# Mutating an antibody against a Neisseria ArsR family protein

The target is a bacterial regulatory protein of the ArsR family, from Neisseria.

Target sequence: MNAVTLEMKRTAVLLKLMGNPERLAIMVLLKESERSIGELAGLLALQPTVVSKHLTRLRAEGVVDYTRYYRVLQYRLVSQQAAAVLDTLLSLGAKPKNPAGHSVQE

Starting antibody Fv, with each chain numbered sequentially: VH: QVQLVQSGAEVKKPGASVKVSCKASGYTFTDFFLHWVRQAPGQGLEWMGETDFIKDEITYNEKFKGKATMTRDTSTSTAYMELSSLRSEDTAVYYCTILSYVDPDVVYWGQGTLVTVSS VL: DIVMTQTPLSLSVTPGQPASISCRSSQSLLNKFGDNFLEWYLQKPGQSPKLLIYKASNRVSGVPDRFSGSGSGTDFTLKISRVEAEDVGVYYCFQGRQTPYTFGQGTKLEIK

Predicted complex (target, then binder):
């Protein structure tokens, strides 16, 4: 019988965090640039309190961190593992398109 | 609804210490930043420092380092500011204020605590 | 330290007339993300201060629309389109750009 490793457990936690569409969208936006809670809320059409709770969960697992400018928290993606998973998913997530389009999907 | 209630007015002699309390209801400290602001009689507002409850860090206005000590008790939702070696110049109303980093509309002020230093 | 200078320091206004208060900072309050860390507070007689405007121009919910803030960088203005009796008090600008955070000297608004 093979035991579940600590690394497998930590990876499962990350995947569970990413399995929420709101948190996934937050992570994608933070991969592009650091953003404030208010900016994320506006871009995603979510309440700031909802965004804040997601960010608190992500920060607790080392996925994001912030810099504080007075009462503005500017968040960034800090997990290299999360960034790599996002890169992979984004590179694979497109449908095939004909060559005449502005983007080609395979 | 958030309410901040501060301890009552104090009259102190030069050289004494005073500890002002600020009790909050309706929030958790980890969602907010707390500032201490003073107002000398007939004068304007002066920022004294802040407590960042997210990172559990305190930043003092350099002017008040050594004069003010800021602490908190999360079990009672109470913040404290102790002023040491009081002088007549320390006579002022001392306010606590909390600010939400999530909702910019959320700013609450305590009612103020008058500390009078006289011989 | 960033010095905040308000003008005028005192203002006496007939009800229904406009009022304008200027605030100038010794350094820019605009950060690299485009936020102006300038706030306006009103302290009514016998009360604690209340926030009116944040980030130079954003009115707090519940503040009457006759209050407006404008400006960027180092020069800021609070306007009251029609002063009412309840607007009496001392107005302060405040910068949150750099510690130590600082207030202007205050502008006392009175009714003629």
């Amino acid at each position: 019988m093979n035991a579940v490793t600590l690394e497998m457990k930590r990876t499962a936690v990350l995947l569970k965090l990413m399995g929420n569409p709101e948190r996934l969208a937050i992570m994608v936006l933070l991969k592009e640039s650091e953003r404030s809670i208010g900016e994320l809320a506006g871009l995603l059409a979510l309440q700031p309190t909802v965004v804040s709770k997601h960010l608190t969960r992500l920060r607790a697992e080392g996925v994001v961190d912030y810099t504080r400018y007075y009462r503005v928290l500017q968040y960034r993606l800090v997990s290299q593992q999360a960034a790599a998973v996002l890169d992979t998913l984004l590179s694979l997530g497109a449908k095939p398109k004909n060559p005449a389009g502005h983007s080609v999907q395979e | 609804q958030v309410q901040l209630v501060q301890s009552g007015a104090e009259v102190k002699k030069p050289g004494a210490s005073v500890k002002v309390s600020c009790k909050a209801s309706g929030y958790t400290f980890t969602d907010f930043f707390l500032h201490w602001v003073r107002q000398a009689p007939g004068q304007g507002l002066e920022w004294m420092g802040e407590t960042d409850f997210i990172k559990d860090e305190i930043t003092y206005n350099e002017k008040f380092k050594g004069k003010a000590t800021m602490t908190r008790d999360t079990s009672t939702s109470t913040a404290y500011m102790e002023l040491s070696s009081l002088r007549s110049e320390d006579t002022a109303v001392y306010y606590c204020t909390i600010l939400s980093y999530v909702d910019p509309d959320v700013v609450y002020w305590g009612q103020g605590t008058l500390v009078t230093v006289s011989s | 330290d960033i010095v905040m200078t308000q003008t005028p320091l005192s203002l006496s206004v007939t009800p229904g007339q406009p009022a304008s208060i200027s605030c100038r900072s010794s350094q820019s309050l605009l950060n690299k993300f485009g936020d102006n860390f300038l706030e306006w507070y009103l302290q009514k007689p016998g009360q604690s201060p209340k926030l009116l405007i944040y980030k130079a121009s954003n009115r707090v919910s519940g503040v009457p629309d006759r209050f407006s803030g404008s400006g960027s960088g180092t020069d800021f203005t609070l306007k009251i389109s029609r002063v009412e009796a309840e607007d009496v008090g001392v107005y302060y600008c405040f910068q949150g750009r750099q510690t130590p955070y600082t207030f202007g000297q205050g502008t006392k608004l009175e009714i003629k």

All structures here are predicted, and every verdict on binding comes from scoring those models rather than from measurement.

## 1. Light asparagine 31 to tyrosine

Light Asn31, in CDR-L1, only grazes the target's Tyr69. Replacing it with tyrosine is predicted to be very harmful.

The new ring merely brushes target Gln74, while light Phe33, light Phe37 and heavy Val102 each lose a contact. The extra bulk probably disturbs the surrounding fit. The starting design remains the incumbent.

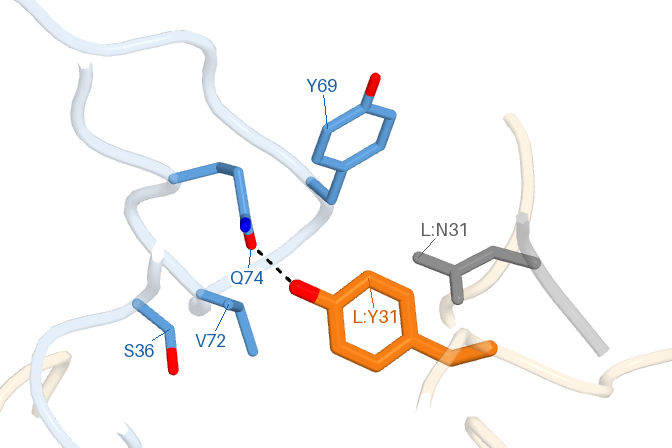
Light asparagine 31 to tyrosine near target Tyr69 and Gln74, with the old side chain gray, the new one orange and target residues blue. Here and below, any dashes link polar atoms that lie close in one sampled model; the text counts only contacts that most of the models share.

## 2. Heavy proline 104 to glutamate, light threonine 99 to isoleucine

Heavy Pro104, in CDR-H3, makes a backbone hydrogen bond to target Arg71, and light Thr99, in CDR-L3, has no lasting target contact. The double mutant is superior by the score and becomes the incumbent.

Heavy Glu104 keeps the bond, light Ile99 stays clear of the target, and heavy Leu99 now packs against target Tyr70. An acid may suit the neighborhood of Arg71, but this mutant cannot separate the two mutations.

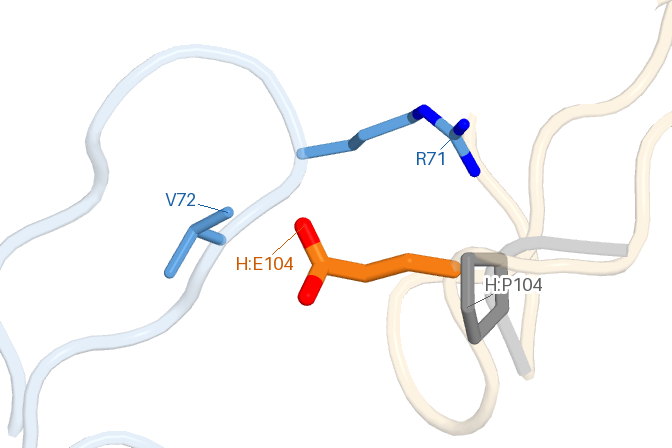
Heavy proline 104 to glutamate, beside target Arg71 and Val72.

## 3. Heavy glutamate 104 to proline

This mutation reverts heavy Glu104, whose backbone bonds to target Arg71, while retaining light Ile99. By the score, the result is far inferior.

Proline makes no consistent contact here, and heavy Asp52 loses its salt bridge to target Arg68. Light Ile99 evidently cannot sustain the gain alone, so the glutamate matters and stays.

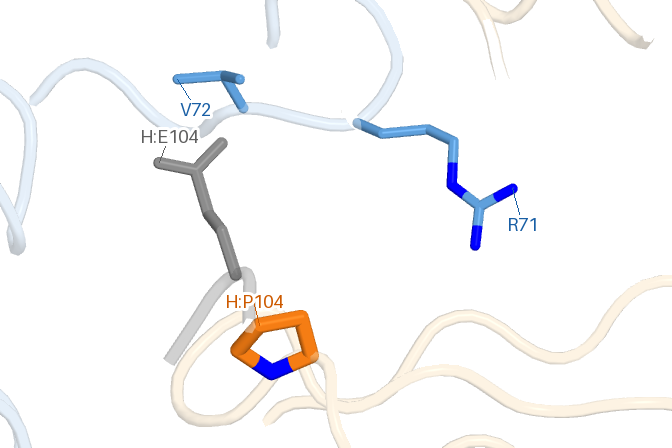
Heavy glutamate 104 to proline, with target Arg71 and Val72.

## 4. Heavy leucine 99 to aspartate, light glycine 96 to methionine

Heavy Leu99, in CDR-H3, rests against target Tyr70 and Arg71, while light Gly96, in CDR-L3, just skims Tyr70. Together the mutations are predicted to be strongly harmful.

Heavy Asp99 forms a salt bridge with Arg71, and light Met96 packs against both target residues. But the antibody shifts, breaking the bridge from heavy Asp52 to target Arg68, among other contacts. Crowding by methionine or a poorly placed charge could be responsible. Neither mutation is kept.

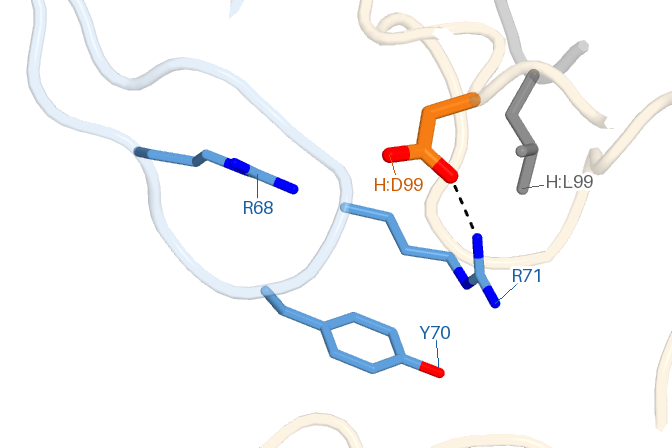
Heavy leucine 99 to aspartate, near target Arg68, Tyr70 and Arg71.

## 5. Light phenylalanine 33 to leucine, light tyrosine 101 to isoleucine

Light Phe33, in CDR-L1, lies against target Glu34, Tyr69 and Gln74. Light Tyr101, in CDR-L3, meets target Tyr70. This mutant scores as far inferior to the incumbent.

Light Leu33 retains only Gln74, although light Ile101 still reaches Tyr70. Branched side chains probably cover these target tyrosines less well than flat rings do, though either mutation could dominate the loss.

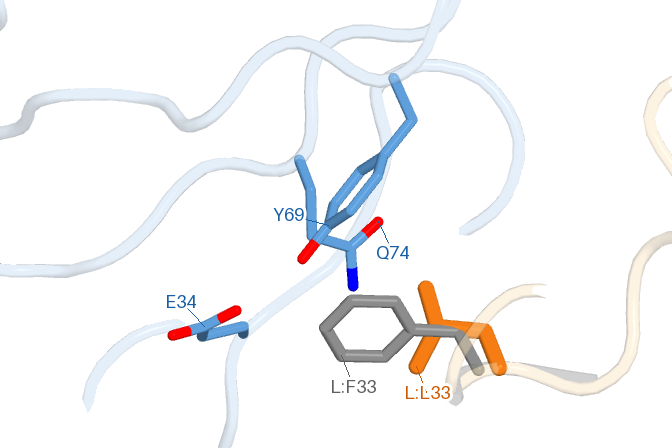
Light phenylalanine 33 to leucine, facing target Glu34, Tyr69 and Gln74.

## 6. Heavy leucine 99 to serine

Heavy Leu99, which contacts target Tyr70 and Arg71, changes alone this time. Serine is predicted to be helpful and joins the incumbent.

It touches only Arg71. Light Glu39 gives up its hydrogen bond to Tyr70, while light Asn31 settles against target Tyr69. A small, uncharged side chain may give the target's loop room to sit more comfortably.

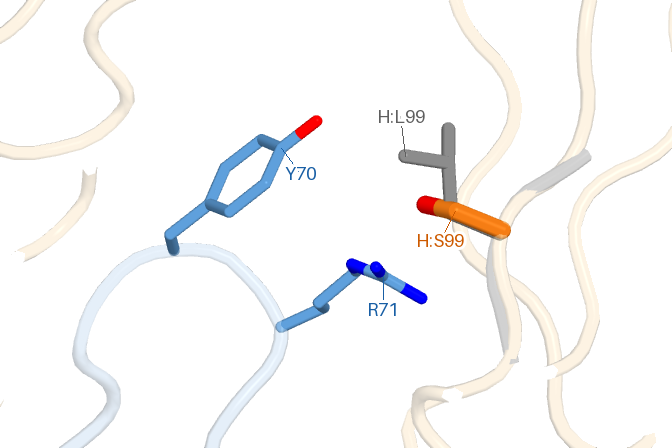
Heavy leucine 99 to serine, next to target Tyr70 and Arg71.

## 7. Heavy tyrosine 101 to tryptophan, light phenylalanine 33 to leucine

Heavy Tyr101, in CDR-H3, leans on target Leu73, and light Phe33 spans target Glu34, Tyr69 and Gln74. The score rates the pair of mutations far inferior, so both are dropped.

Heavy Trp101 adds target Ile37 to its contacts, while light Leu33 misses Glu34. Leucine has now featured in two poor mutants, which makes it a suspect without clearing the bulkier tryptophan.

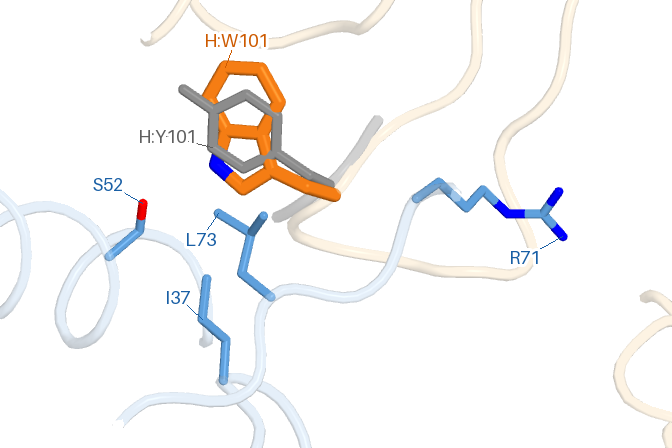
Heavy tyrosine 101 to tryptophan, among target Ile37, Ser52, Arg71 and Leu73.

## 8. Heavy serine 99 to glutamate

Heavy Ser99 sits against target Arg71. Glutamate in its place is predicted to be very harmful, and serine stays.

Glu99 packs against target Tyr70 and Arg71 and hydrogen-bonds to Tyr70, but light Asn31 loses target Tyr69. Both acids tried here appear in much weaker-scoring mutants, suggesting that this spot tolerates negative charge poorly despite the nearby arginine.

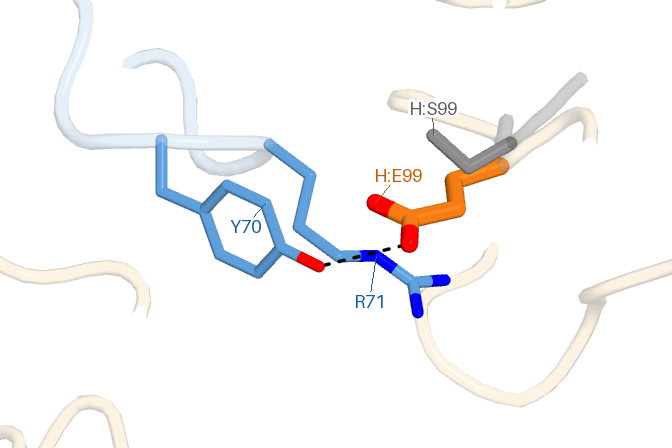
Heavy serine 99 to glutamate, alongside target Tyr70 and Arg71.

## 9. Heavy isoleucine 54 to methionine, heavy lysine 55 to arginine

Heavy Ile54 and Lys55, in CDR-H2, both pack against Tyr66 on a target strand. Changing them gives a design that is greatly inferior by the score.

Heavy Met54 trades Tyr66 for target Leu73. Heavy Arg55 hydrogen-bonds to Tyr66 but also presses against target Arg68. Repulsion between the arginines, or the lost packing at heavy 54, may outweigh the new contacts.

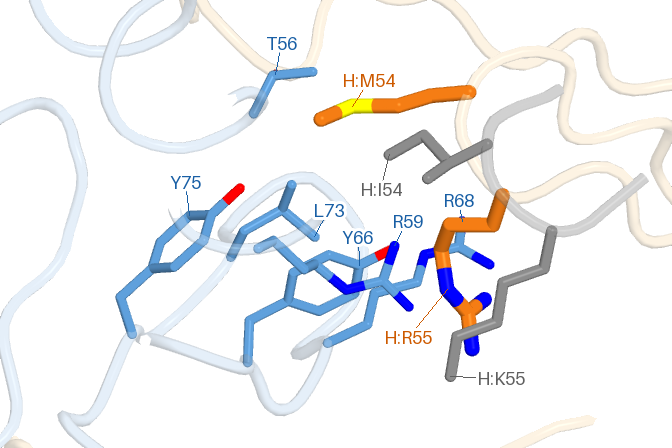
Heavy isoleucine 54 to methionine and lysine 55 to arginine, around target Tyr66, Arg68 and Leu73.

## 10. Light phenylalanine 33 to tyrosine

This mutation adds a hydroxyl to light Phe33, the ring touching target Glu34, Tyr69 and Gln74. It is predicted to be harmless, scoring about level with the incumbent, which keeps phenylalanine.

Tyrosine preserves that packing and hydrogen-bonds to Glu34. The bond may only repay the cost of stripping water from the polar groups.

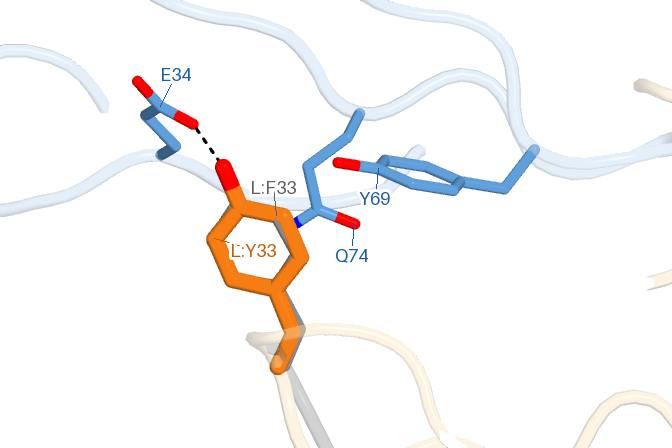
Light phenylalanine 33 to tyrosine, with target Glu34, Tyr69 and Gln74.

## 11. Heavy glutamate 104 to proline, with heavy Ser99 present

In the current incumbent, heavy Glu104 packs against target Val72 as well as bonding to target Arg71 through the backbone. Here the return to proline is inferior by the score.

The bond survives, but the Val72 contact goes, as does the one between light Asn31 and target Tyr69. Glutamate is favored in both backgrounds, perhaps for its charge or because rigid proline constrains CDR-H3.

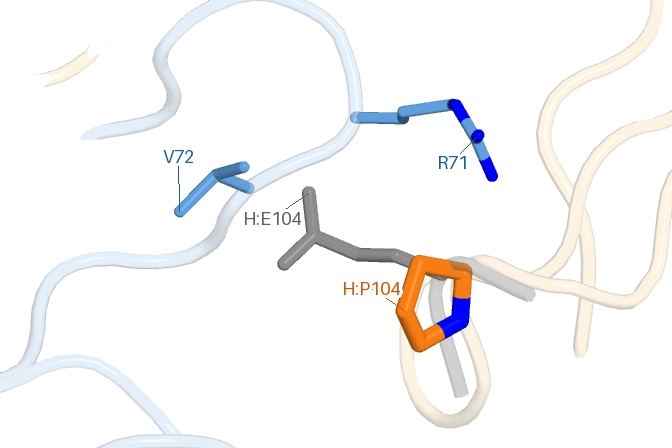
Heavy glutamate 104 to proline, close to target Arg71 and Val72.

## 12. Light phenylalanine 37 to leucine

Light Phe37, in CDR-L1, nestles against target Tyr69, Tyr70 and Val72. The prediction for leucine is that it is severely harmful.

Only the Tyr69 contact remains, and heavy Lys55 ends up near the similarly charged target Arg59. This single mutation suggests that the broad ring is needed to span the target's loop.

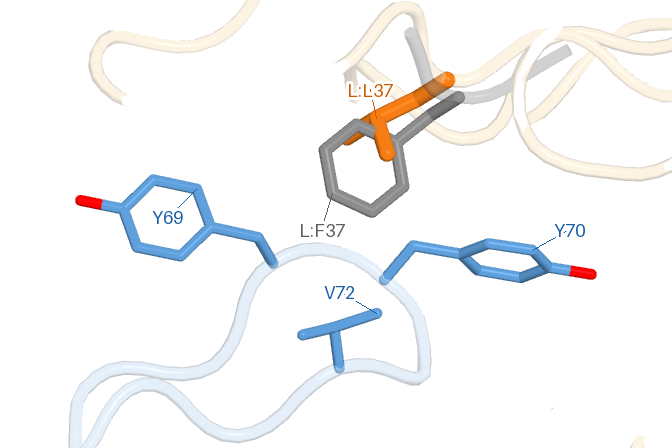
Light phenylalanine 37 to leucine, against target Tyr69, Tyr70 and Val72.

## 13. Heavy serine 100 to glycine, light phenylalanine 33 to methionine

Heavy Ser100, in CDR-H3, hardly reaches target Arg71, whereas light Phe33 covers target Glu34, Tyr69 and Gln74. The combination proves inferior by the score.

Heavy Gly100 gains a backbone hydrogen bond to Arg71, but light Met33 holds only Gln74. Losing the ring is again a plausible cause, though glycine's flexibility could contribute.

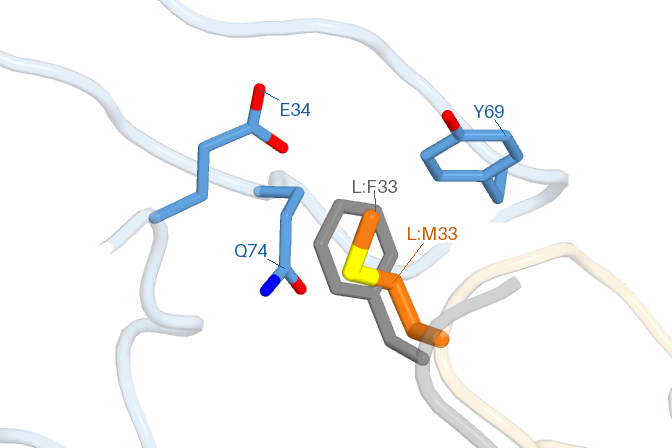
Light phenylalanine 33 to methionine, near target Glu34, Tyr69 and Gln74.

## 14. Light tyrosine 101 to methionine

Light Tyr101 is one of the rings surrounding target Tyr70. Methionine here is predicted to be harmful, leaving the incumbent unchanged.

It still touches Tyr70, while light Asn31 slips off target Tyr69. A flexible chain probably supports Tyr70 less well than a ring, consistent with the earlier isoleucine mutant.

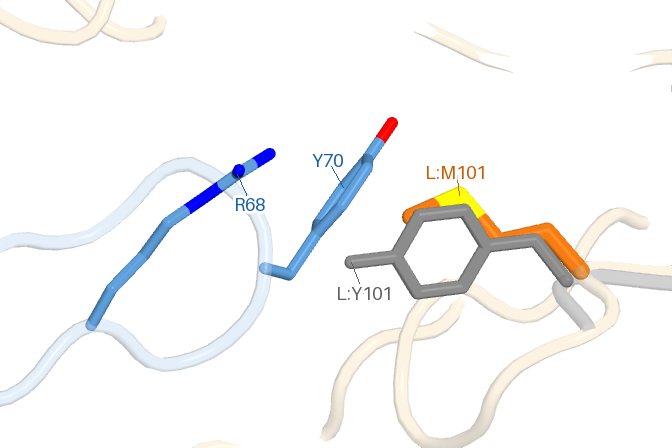
Light tyrosine 101 to methionine, beside target Arg68 and Tyr70.

## 15. Heavy tyrosine 101 to aspartate, heavy aspartate 103 to glycine

Within CDR-H3, heavy Tyr101 contacts target Leu73 and heavy Asp103 lightly brushes target Arg71. The score puts this mutant down as far inferior.

Heavy Asp101 lies against the hydrophobic target residues Ile37 and Leu73, heavy Gly103 makes no stable contact, and heavy Val102 loses target Ser52. Placing charge on a greasy patch is probably costly, and glycine may also loosen the loop.

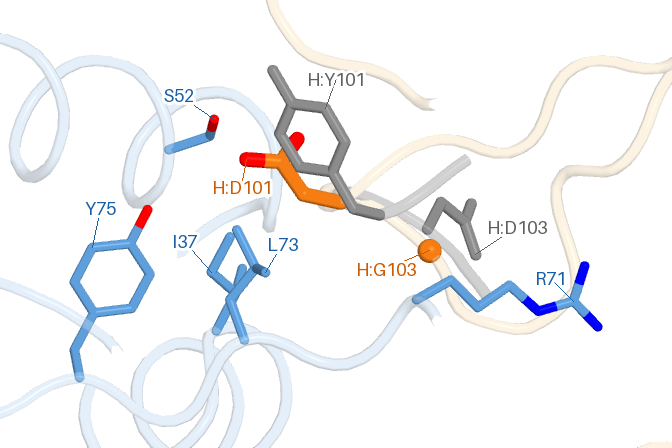
Heavy tyrosine 101 to aspartate and aspartate 103 to glycine, with target Ile37, Ser52, Arg71 and Leu73.

## What this target wants

The best design is mutant 6, carrying heavy Ser99, heavy Glu104 and light Ile99. It is far superior to the start by the score, and its interface is predicted with confidence.

Final sequence: VH: QVQLVQSGAEVKKPGASVKVSCKASGYTFTDFFLHWVRQAPGQGLEWMGETDFIKDEITYNEKFKGKATMTRDTSTSTAYMELSSLRSEDTAVYYCTISSYVDEDVVYWGQGTLVTVSS VL: DIVMTQTPLSLSVTPGQPASISCRSSQSLLNKFGDNFLEWYLQKPGQSPKLLIYKASNRVSGVPDRFSGSGSGTDFTLKISRVEAEDVGVYYCFQGRQIPYTFGQGTKLEIK

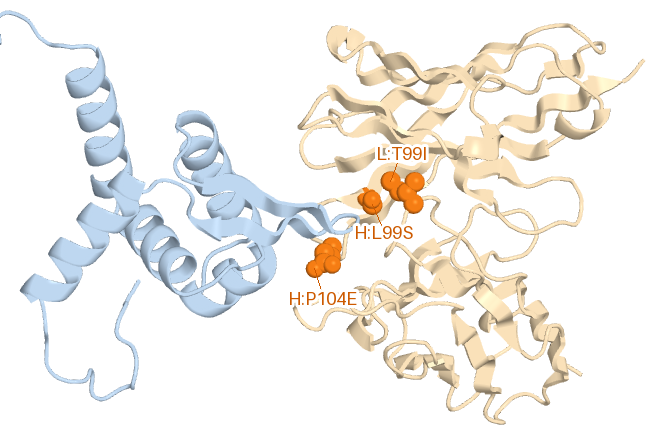
The whole final complex, with the target pale blue, the antibody pale orange and side chains that differ from the start as orange spheres.

The modelled interface centers on the target's stretch from Tyr66 to Gln74. The predictions favor aromatic rings around its Tyr69 and Tyr70: phenylalanine at light 37, tyrosine at light 101, and either at light 33. Light Phe94, never mutated, also packs against Tyr70.

The target's arginines take acids in particular places. Heavy Glu50 and Asp52 pair with Arg68, and light Glu39 pairs with Arg71. Near Arg71, the predictions favor glutamate at heavy 104 but small, neutral serine at heavy 99.

Further packing comes from heavy Phe33 on target Arg68, Arg71 and Leu73, heavy Ile54 and Lys55 on Tyr66, heavy Tyr101 on Leu73, and heavy Val102 on the helix bearing Pro48, Thr49 and Ser52.

The predictions discourage replacing the light chain's contacting rings with aliphatic side chains, tyrosine at light 31, glutamate at heavy 99 and proline at heavy 104. Bulk at light 96, arginine at heavy 55 and aspartate at heavy 99 or 101 also look risky, though each appears only in a double mutant. An added hydrogen bond or salt bridge is no guarantee of better predicted binding.